# Substitutions in a nanobody designed against a Rathayibacter DUF3168 protein

Target, a DUF3168 domain-containing protein from an unclassified Rathayibacter: MAELLAEPDLVDGLIDWLPERLEQNGAKATVSGRVEDAPHVRIVDTGGTDTRDGVLVGQQITLECFGRTLTESSRLMRVSSALIRSLVGEDYLPGVIVYRVGSLGGGANSADQVTKRNRYTRTLVVDTRLTAL

Starting nanobody, numbered sequentially along the chain: QVQLQESGGGVVGPGGSLRLACAFSGRTESIFALAWFRQTPGEERDFVAAISWSYGFTSYGDFVEGRFTITRDNAKNTVNLQMNFLKPEDTADYYCAAQLDEDDDDEYKYWGQGTQVTVSS

Modelled complex:
């Protein structure tokens, strides 16, 4: 029977891994897939998943970083992005191998002026690989 | 080492449409993403839209509100921005920009000369 292969659960892995690393880097926040009270990082899959070369998988995720101040939200975004980039070539996430992280949304990130929340966002494309279920 | 050339700008009435194109050449196999930015004089550039080159994933600035669509043609090395329901506040110089795979800092480092879009009654 052929083994089933699927993209890894990148978002759940990040949600479990990121809070401790944020705290270790002076940027303590909760992390989940939902909007929550600051300080908080929301991680969602926003671009879907595409397969390349039979085994490589591109996954688009968006970080929404909510701070108690606009400066804190910007810092959460920068630290979260750097931590996610640090996964490249490491085995920190069980069952997930990260080959590359790139930012798709260039220029200044927008703050949420409509809800008055202190928010910075960033969209990343993360290259992983298919894994056995 | 990537050259970018925008075209398709012009003058249009409110509610009108324009289609911008960006042709690029050089180290095209190294491109990670292409994007459109816009700028009015004396202000910082605003992110409009981006598309990942290999995957086709797209991202849009909040002000786009579903009015613009970025597309790519890998065979022709072009990226297009379809702009619908244009408003006077969309008046700006529009720039195409590129980010390469080997760039470590995720910045758009290669820029075109820009094309002017004017929305006036």
């Amino acid at each position: 029977m052929a083994e089933l292969l699927a993209e890894p659960d990148l978002v759940d892995g990040l949600i479990d891994w990121l809070p401790e690393r944020l705290e270790q880097n002076g940027a303590k926040a909760t992390v989940s897939g939902r909007v929550e009270d600051a300080p908080h990082v929301r991680i969602v899959d926003t671009g879907g998943t595409d397969t390349r070369d039979g085994v490589l998988v591109g996954q688009q995720i968006t970080l929404e970083c909510f701070g108690r101040t606009l400066t804190e939200s910007s810092r959460l975004m920068r630290v979260s992005s750097a931590l996610i980039r640090s996964l490249v070539g490491e085995d920190y996430l069980p069952g997930v191998i990260v080959y590359r992280v790139g930012s798709l949304g260039g220029g200044a990130n927008s703050a949420d002026q409509v809800t008055k929340r202190n928010r910075y966002t960033r969209t990343l494309v993360v290259d992983t690989r298919l894994t056995a279920l | 080492q990537v050259q970018l050339q925008e075209s398709g700008g012009g003058v249009v009435g409110p509610g009108g449409s324009l289609r911008l194109a960006c042709a690029f050449s050089g180290r095209t196999e190294s491109i990670f993403a292409l994007a459109w930015f816009r700028q009015t004089p004396g202000e910082e550039r605003d992110f409009v839209a981006a598309i990942s080159w290999s995957y086709g994933f797209t991202s849009y600035g909040d002000f786009v509100e579903g009015r613009f669509t970025i597309t790519r043609d890998n065979a022709k090395n072009t990226v297009n921005l379809q702009m619908n329901f244009l408003k006077p506040e969309d008046t700006a110089d529009y720039y195409c920009a590129a980010q390469l795979d080997e760039d470590d800092d995720d910045e758009y480092k290669y820029w075109g000369q820009g094309t002017q879009v004017t929305v006036s009654s």

All structures and outcomes below were predicted computationally and have not been verified by experiment.

## Variant 1

The predicted effect of Ile31→Val in CDR1 and Asp104→Glu in CDR3 was about neutral for binding. Neither isoleucine nor valine at position 31 made lasting contact with the target. Glu104 gained a backbone hydrogen bond to target Arg85, while binder Phe57 lost contact with target Gly47. The starting design remained the parent sequence.

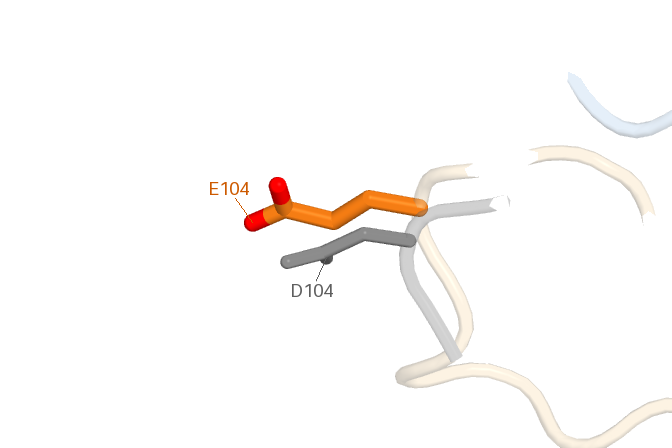
Asp104→Glu, with the old side chain gray and the new one orange; target residues are blue in the close-ups, but none is near enough to appear here. Each close-up shows one of several predicted models, with close polar atoms joined by dashes; some don't hold up in repeat predictions, and the text doesn't count them.

## Variant 2

Ser52→Asp and Ser54→Thr in CDR2, with Asp106→Gly in CDR3, gave the variant a predicted binding advantage over the parent sequence. Ser52 had only grazed target Leu104, whereas Asp52 rested against target Val125, and binder Tyr55 extended its packing to target Thr51 and Val57. Position 54 gave up a hydrogen bond to target Arg52, and the salt bridges from binder Asp106 and Asp62 to target Arg85 and Arg119, respectively, were lost. Better CDR2 packing may have outweighed these losses. All three substitutions were carried forward.

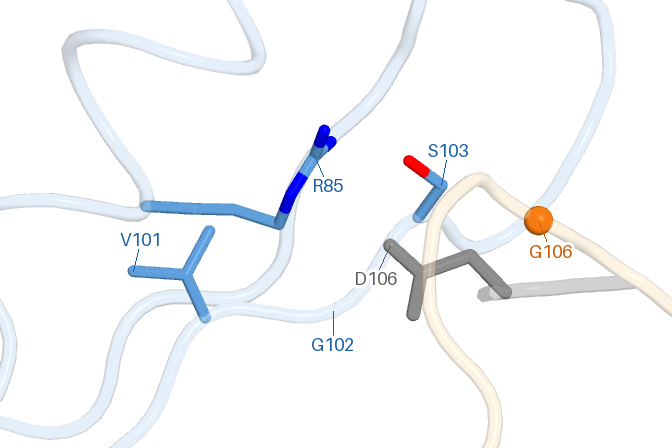
Asp106→Gly beside target Arg85, Val101, Gly102 and Ser103.

## Variant 3

With Phe32→Ile in CDR1 and Tyr55→Asn in CDR2, predicted affinity fell sharply. Phe32 had covered target Arg100, Gly102, Ser103 and Val125, while Tyr55 had lain over target Gly58 and Val125 and hydrogen-bonded to Asp127. The variant could not be placed reliably on the target. Glycines leave a strand's backbone exposed to flat rings, so removing both aromatics probably cost substantial packing.

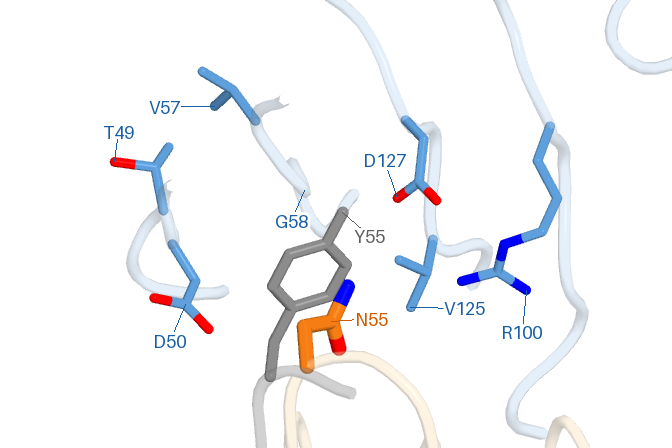
Tyr55→Asn, with target Asp50, Val57, Gly58, Val125 and Asp127.

## Variant 4

Tyr55→Asp with the CDR3 substitution Asp105→Asn produced a much worse predicted binder. In place of the tyrosine's packing and hydrogen bond, Asp55 put a negative charge near target Asp127, a likely source of repulsion. Neutral Asn105 could not keep the salt bridge that Asp105 had formed with target Arg85. New contacts from binder Phe47 and Asp52 to target Leu104 evidently did not compensate.

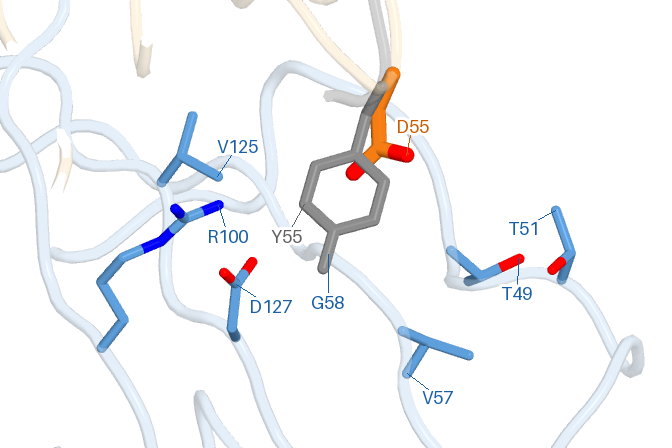
Tyr55→Asp, with target Thr51, Val57, Gly58, Val125 and Asp127.

## Variant 5

The modelled effect of Phe32→His and Asp105→His was unfavorable for binding. His32 stayed against target Gly102 and hydrogen-bonded to Arg100, but lacked the phenylalanine's packing on Ser103 and Val125. His105 lost the salt bridge to target Arg85. The smaller, more polar ring at position 32 may have suited the valine poorly, although either substitution could have caused the decline.

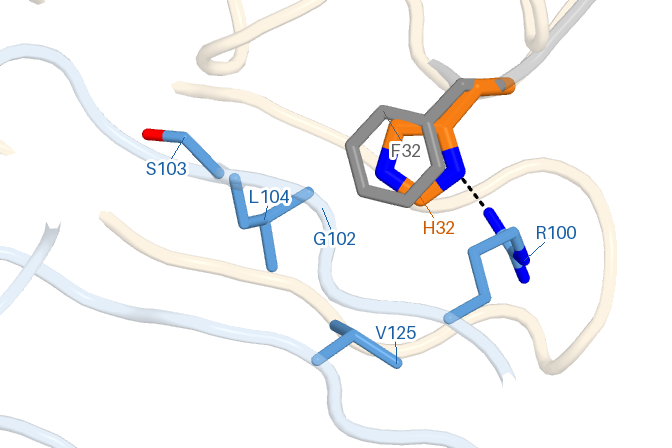
Phe32→His, with target Arg100, Gly102, Ser103 and Val125.

## Variant 6

Tyr55→Arg and Phe57→Tyr, both in CDR2, left the parent sequence with a large predicted binding advantage. Arg55 formed salt bridges with target Asp50 and Asp127, but it also approached the positive Arg52 and lost the tyrosine's packing. Tyr57 hydrogen-bonded to the target backbone at Gly48, Asp50 and Gly58, while giving up packing on Gly48 and Gln59. The added polar contacts were apparently a poor exchange on this patch of mixed charge.

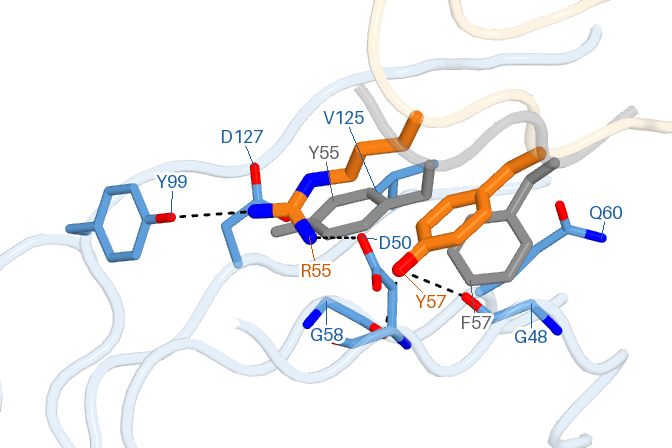
Tyr55→Arg and Phe57→Tyr, with target Gly48, Asp50, Gly58, Gln60, Val125 and Asp127.

## Variant 7

Ala33→Ser in CDR1 and Gln99→Phe in CDR3 increased predicted affinity relative to the parent sequence. Gln99 had hydrogen-bonded to the backbone of target Ser103. Ser33 now supplied such a bond, where the alanine had only brushed target Leu104, and Phe99 lay against target Gly102 and Ser103. The pair thus seemed complementary, keeping the backbone bonded while adding a ring over the strand. Both substitutions entered the parent sequence.

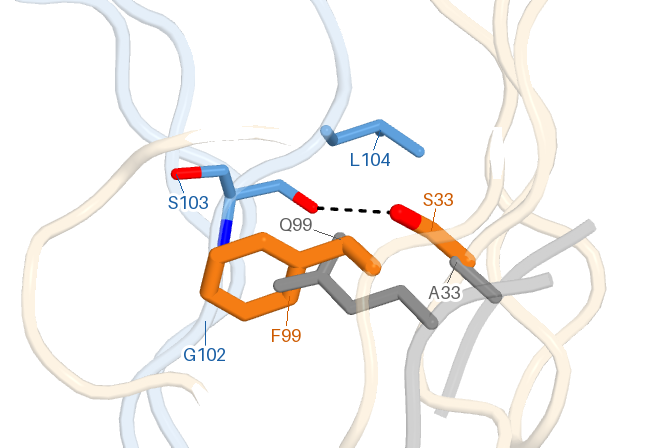
Ala33→Ser and Gln99→Phe beside target Gly102, Ser103 and Leu104.

## Variant 8

Ser33→Asp with Tyr55→Arg yielded a far worse predicted binder. No dependable binding arrangement emerged. The substitutions removed the hydroxyl that had bonded to the backbone of target Ser103 and the tyrosine that had hydrogen-bonded to target Gly58 and Asp127. An ionized aspartate cannot donate a side-chain hydrogen bond and is costly to bury, which may have compounded the loss of the ring.

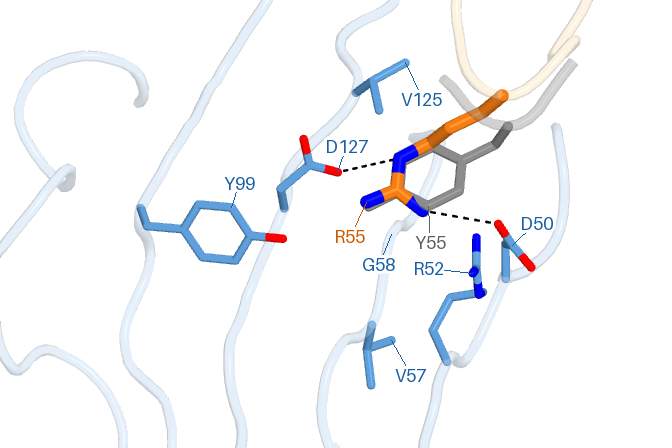
Tyr55→Arg, with target Asp50, Arg52, Gly58, Val125 and Asp127.

## Variant 9

The computed effect of Phe32→Thr and the CDR2 substitution Ala50→Trp was strongly unfavorable for binding. The variant's position on the target was uncertain. Threonine was probably too small to replace Phe32 across target Arg100, Val101, Gly102 and Val125. Ala50 already touched target Leu104, so tryptophan may have lacked room.

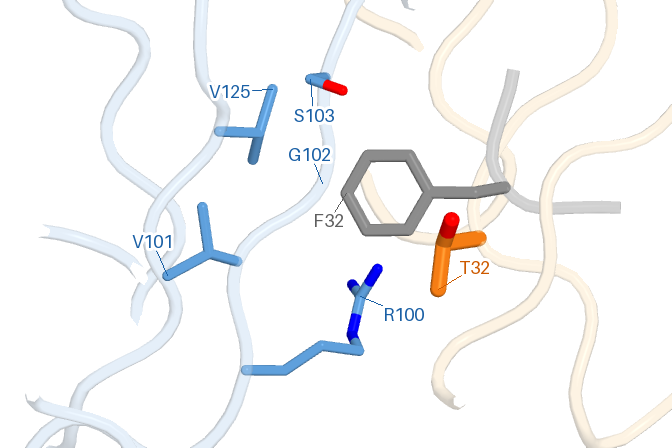
Phe32→Thr, with target Arg100, Val101, Gly102 and Val125.

## Variant 10

For Asp52→Glu and Tyr55→Glu, the predicted binding advantage went to the parent sequence. Glu52 and Glu55 formed salt bridges with target Arg100 and Arg52, respectively, but both original residues had packed against target Val125, and those contacts disappeared. The tyrosine's hydrogen bonds were also lost, as were the contacts of binder Thr54 with both arginines. Charge pairing again seemed unable to replace a close fit.

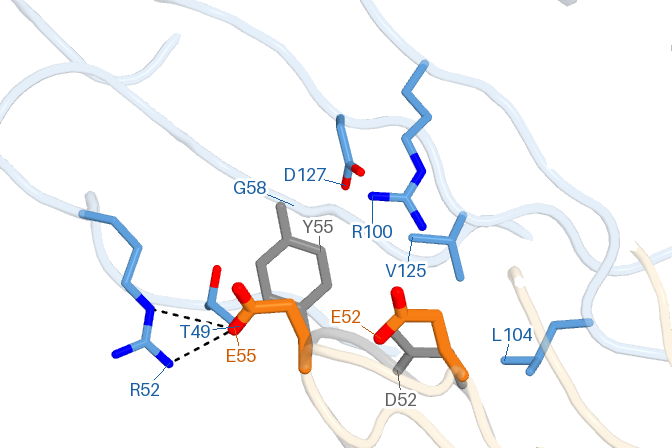
Asp52→Glu and Tyr55→Glu, with target Arg52, Gly58, Arg100, Val125 and Asp127.

## Variant 11

With Phe32→Tyr and the CDR3 substitution Tyr108→Arg, modelled affinity dropped far below that of the parent sequence. No credible complex was obtained. Tyr108 had lain against target Gly105 and hydrogen-bonded to the backbone there and at Ser103. Arginine would replace that ring with a positive charge facing an arginine-rich surface, and the added hydroxyl at position 32 may have crowded the site around target Gly102. Their contributions could not be separated.

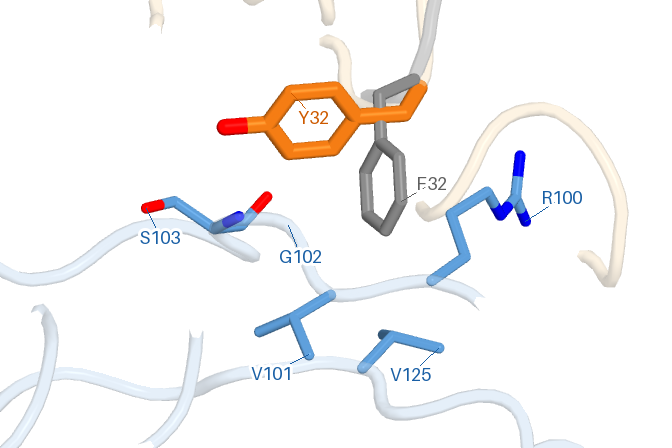
Phe32→Tyr, with the variant laid onto the earlier design's pose beside target Arg100, Val101, Gly102 and Val125.

## Variant 12

Thr58→Leu in CDR2 and Lys109→His in CDR3 gave a better predicted binder. Position 58 kept its backbone hydrogen bond to target Gln60, and neither residue at position 109 engaged the target consistently. The contacts therefore did not explain the gain. Both substitutions were carried forward.

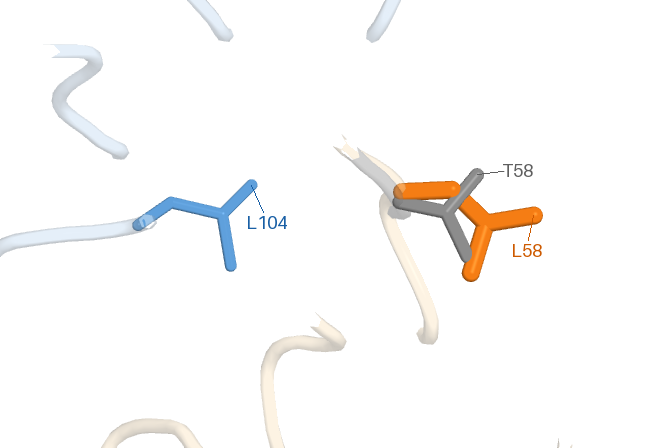
Thr58→Leu near target Leu104.

## Variant 13

Tyr55→Leu and Asp105→Glu had a strongly unfavorable predicted effect on binding. Leu55 still touched target Gly58, but lost the tyrosine's hydrogen bonds and its packing on Asp50, Val125 and Asp127. Position 105 was only marginally in contact before and after. The binder shifted, breaking its links from Leu58 to target Gln60 and from Asp62 to target Arg119. Hydrophobicity alone appeared insufficient at position 55.

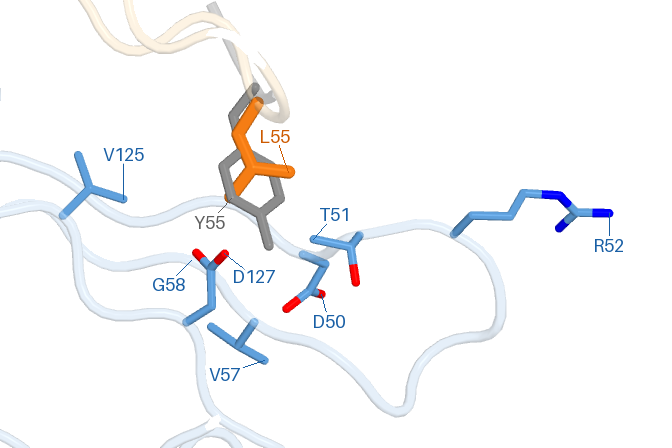
Tyr55→Leu, with target Asp50, Gly58, Val125 and Asp127.

## Variant 14

Against Thr54→His and Ser59→Thr, both in CDR2, the parent sequence held the advantage in computed binding. His54 kept a hydrogen bond to target Arg100 but packed against that residue instead of Arg52. Thr59 stayed against target Leu104, yet hydrogen-bonded to Gln60 rather than to the Leu104 backbone. Binder Gly106 also lost its backbone hydrogen bond to target Arg122. The larger side chains may have disturbed a snug fit.

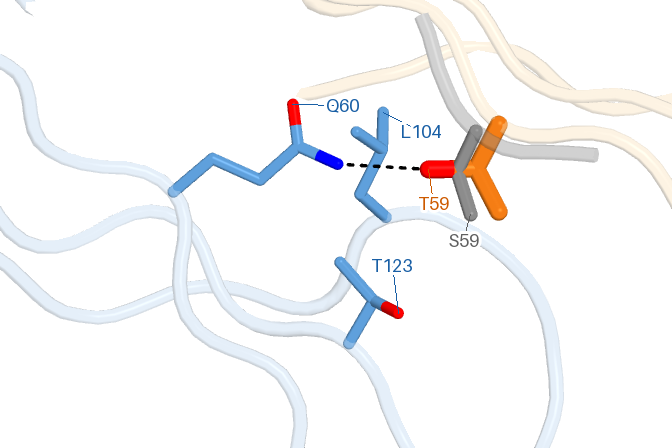
Ser59→Thr, with target Gln60, Leu104 and Thr123.

## Variant 15

Thr54→Ser, Phe57→Val and Asp104→Glu greatly decreased predicted affinity. The variant had no well-defined placement. Phe57 had spanned target Gly48 to Asp50, Gly58 to Gln60, and Val125, an area that valine could hardly cover. This was the likeliest cause, since Ser54 had been present in the starting complex and Glu104 had been tolerated in variant 1, although both in earlier backgrounds.

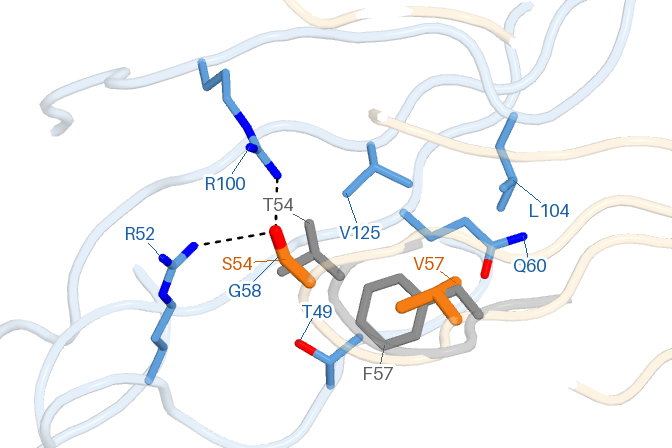
Phe57→Val and Thr54→Ser, with target Thr49, Arg52, Gly58, Gln60, Arg100 and Val125.

## Variant 16

Ser33→Asp with Thr54→Leu made a much worse predicted binder. The nanobody adopted a different orientation, in which neither new residue stayed in contact with the target. Ser33 had hydrogen-bonded to the backbone of target Ser103, and Thr54 to target Arg100. These small hydroxyl side chains may have helped to hold the parent sequence in position.

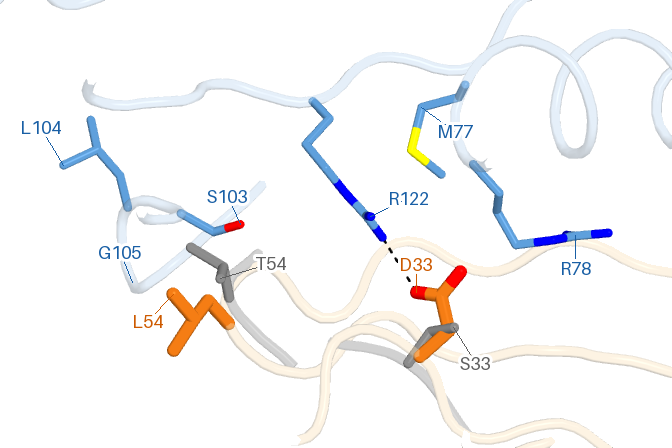
Ser33→Asp and Thr54→Leu, with the old binder laid onto the new pose and target Met77, Arg78, Ser103, Leu104, Gly105 and Arg122 drawn.

## Variant 17

The predicted effect of Phe32→Trp and Asp52→Gly was unfavorable for binding. Trp32 covered much the same target surface as the phenylalanine, exchanging Val101 for Ser103. Gly52, having no side chain, lost the packing on target Val125, and binder Thr54 no longer hydrogen-bonded to target Arg100. The decline may have arisen in CDR2, but a cost from the larger ring could not be excluded.

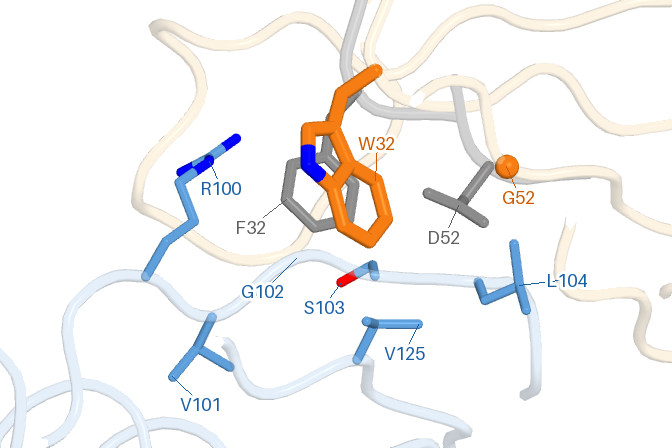
Phe32→Trp and Asp52→Gly, with target Arg100, Val101, Gly102, Ser103, Leu104 and Val125.

## Final design and target preferences

Variant 12 was the best design overall, with a confidently modelled interface and far better predicted binding than the starting nanobody. It carried Ala33→Ser, Ser52→Asp, Ser54→Thr, Thr58→Leu, Gln99→Phe, Asp106→Gly and Lys109→His.

Final sequence: QVQLQESGGGVVGPGGSLRLACAFSGRTESIFSLAWFRQTPGEERDFVAAIDWTYGFLSYGDFVEGRFTITRDNAKNTVNLQMNFLKPEDTADYYCAAFLDEDDDGEYHYWGQGTQVTVSS

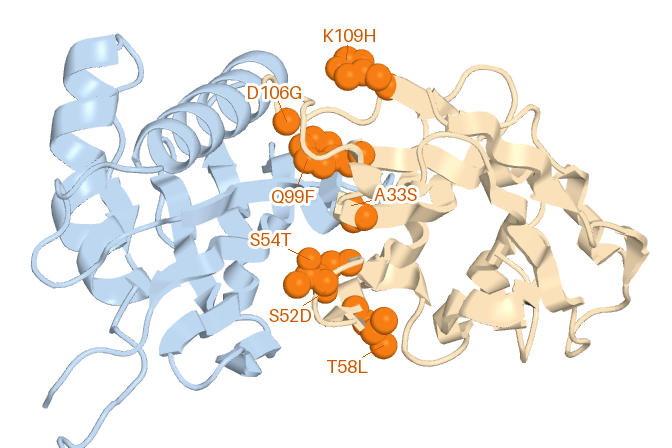
The final complex, with the target pale blue, the binder pale orange and the side chains that differ from the start as orange spheres.

Because substitutions were always combined, preferences at single positions remained inferences. The predictions chiefly favored aromatic rings over the target's glycine-containing strands: binder Phe32 and Phe99 at Gly102, Tyr55 and Phe57 at Gly58, and Phe47 and Tyr108 at Gly105. Tyr55 combined packing with a hydrogen bond to target Asp127, and every variant that replaced it or Phe32 was predicted to bind worse.

Between the rings, the predictions favored small side chains. Binder Ser33 and Ser59 bonded to the target backbone at Ser103 and Leu104, Ala50 touched target Leu104, Asp52 met target Val125, and Thr54 bonded to target Arg100. Acidic binder residues Asp62, Asp101 and Glu107 paired with target Arg119, Arg100 and Arg122, respectively.

The predictions argued against shrinking the aromatic residues, placing a charge at binder position 33 or 55, enlarging the small residues at 50, 54 and 59, and trading close packing for additional salt bridges.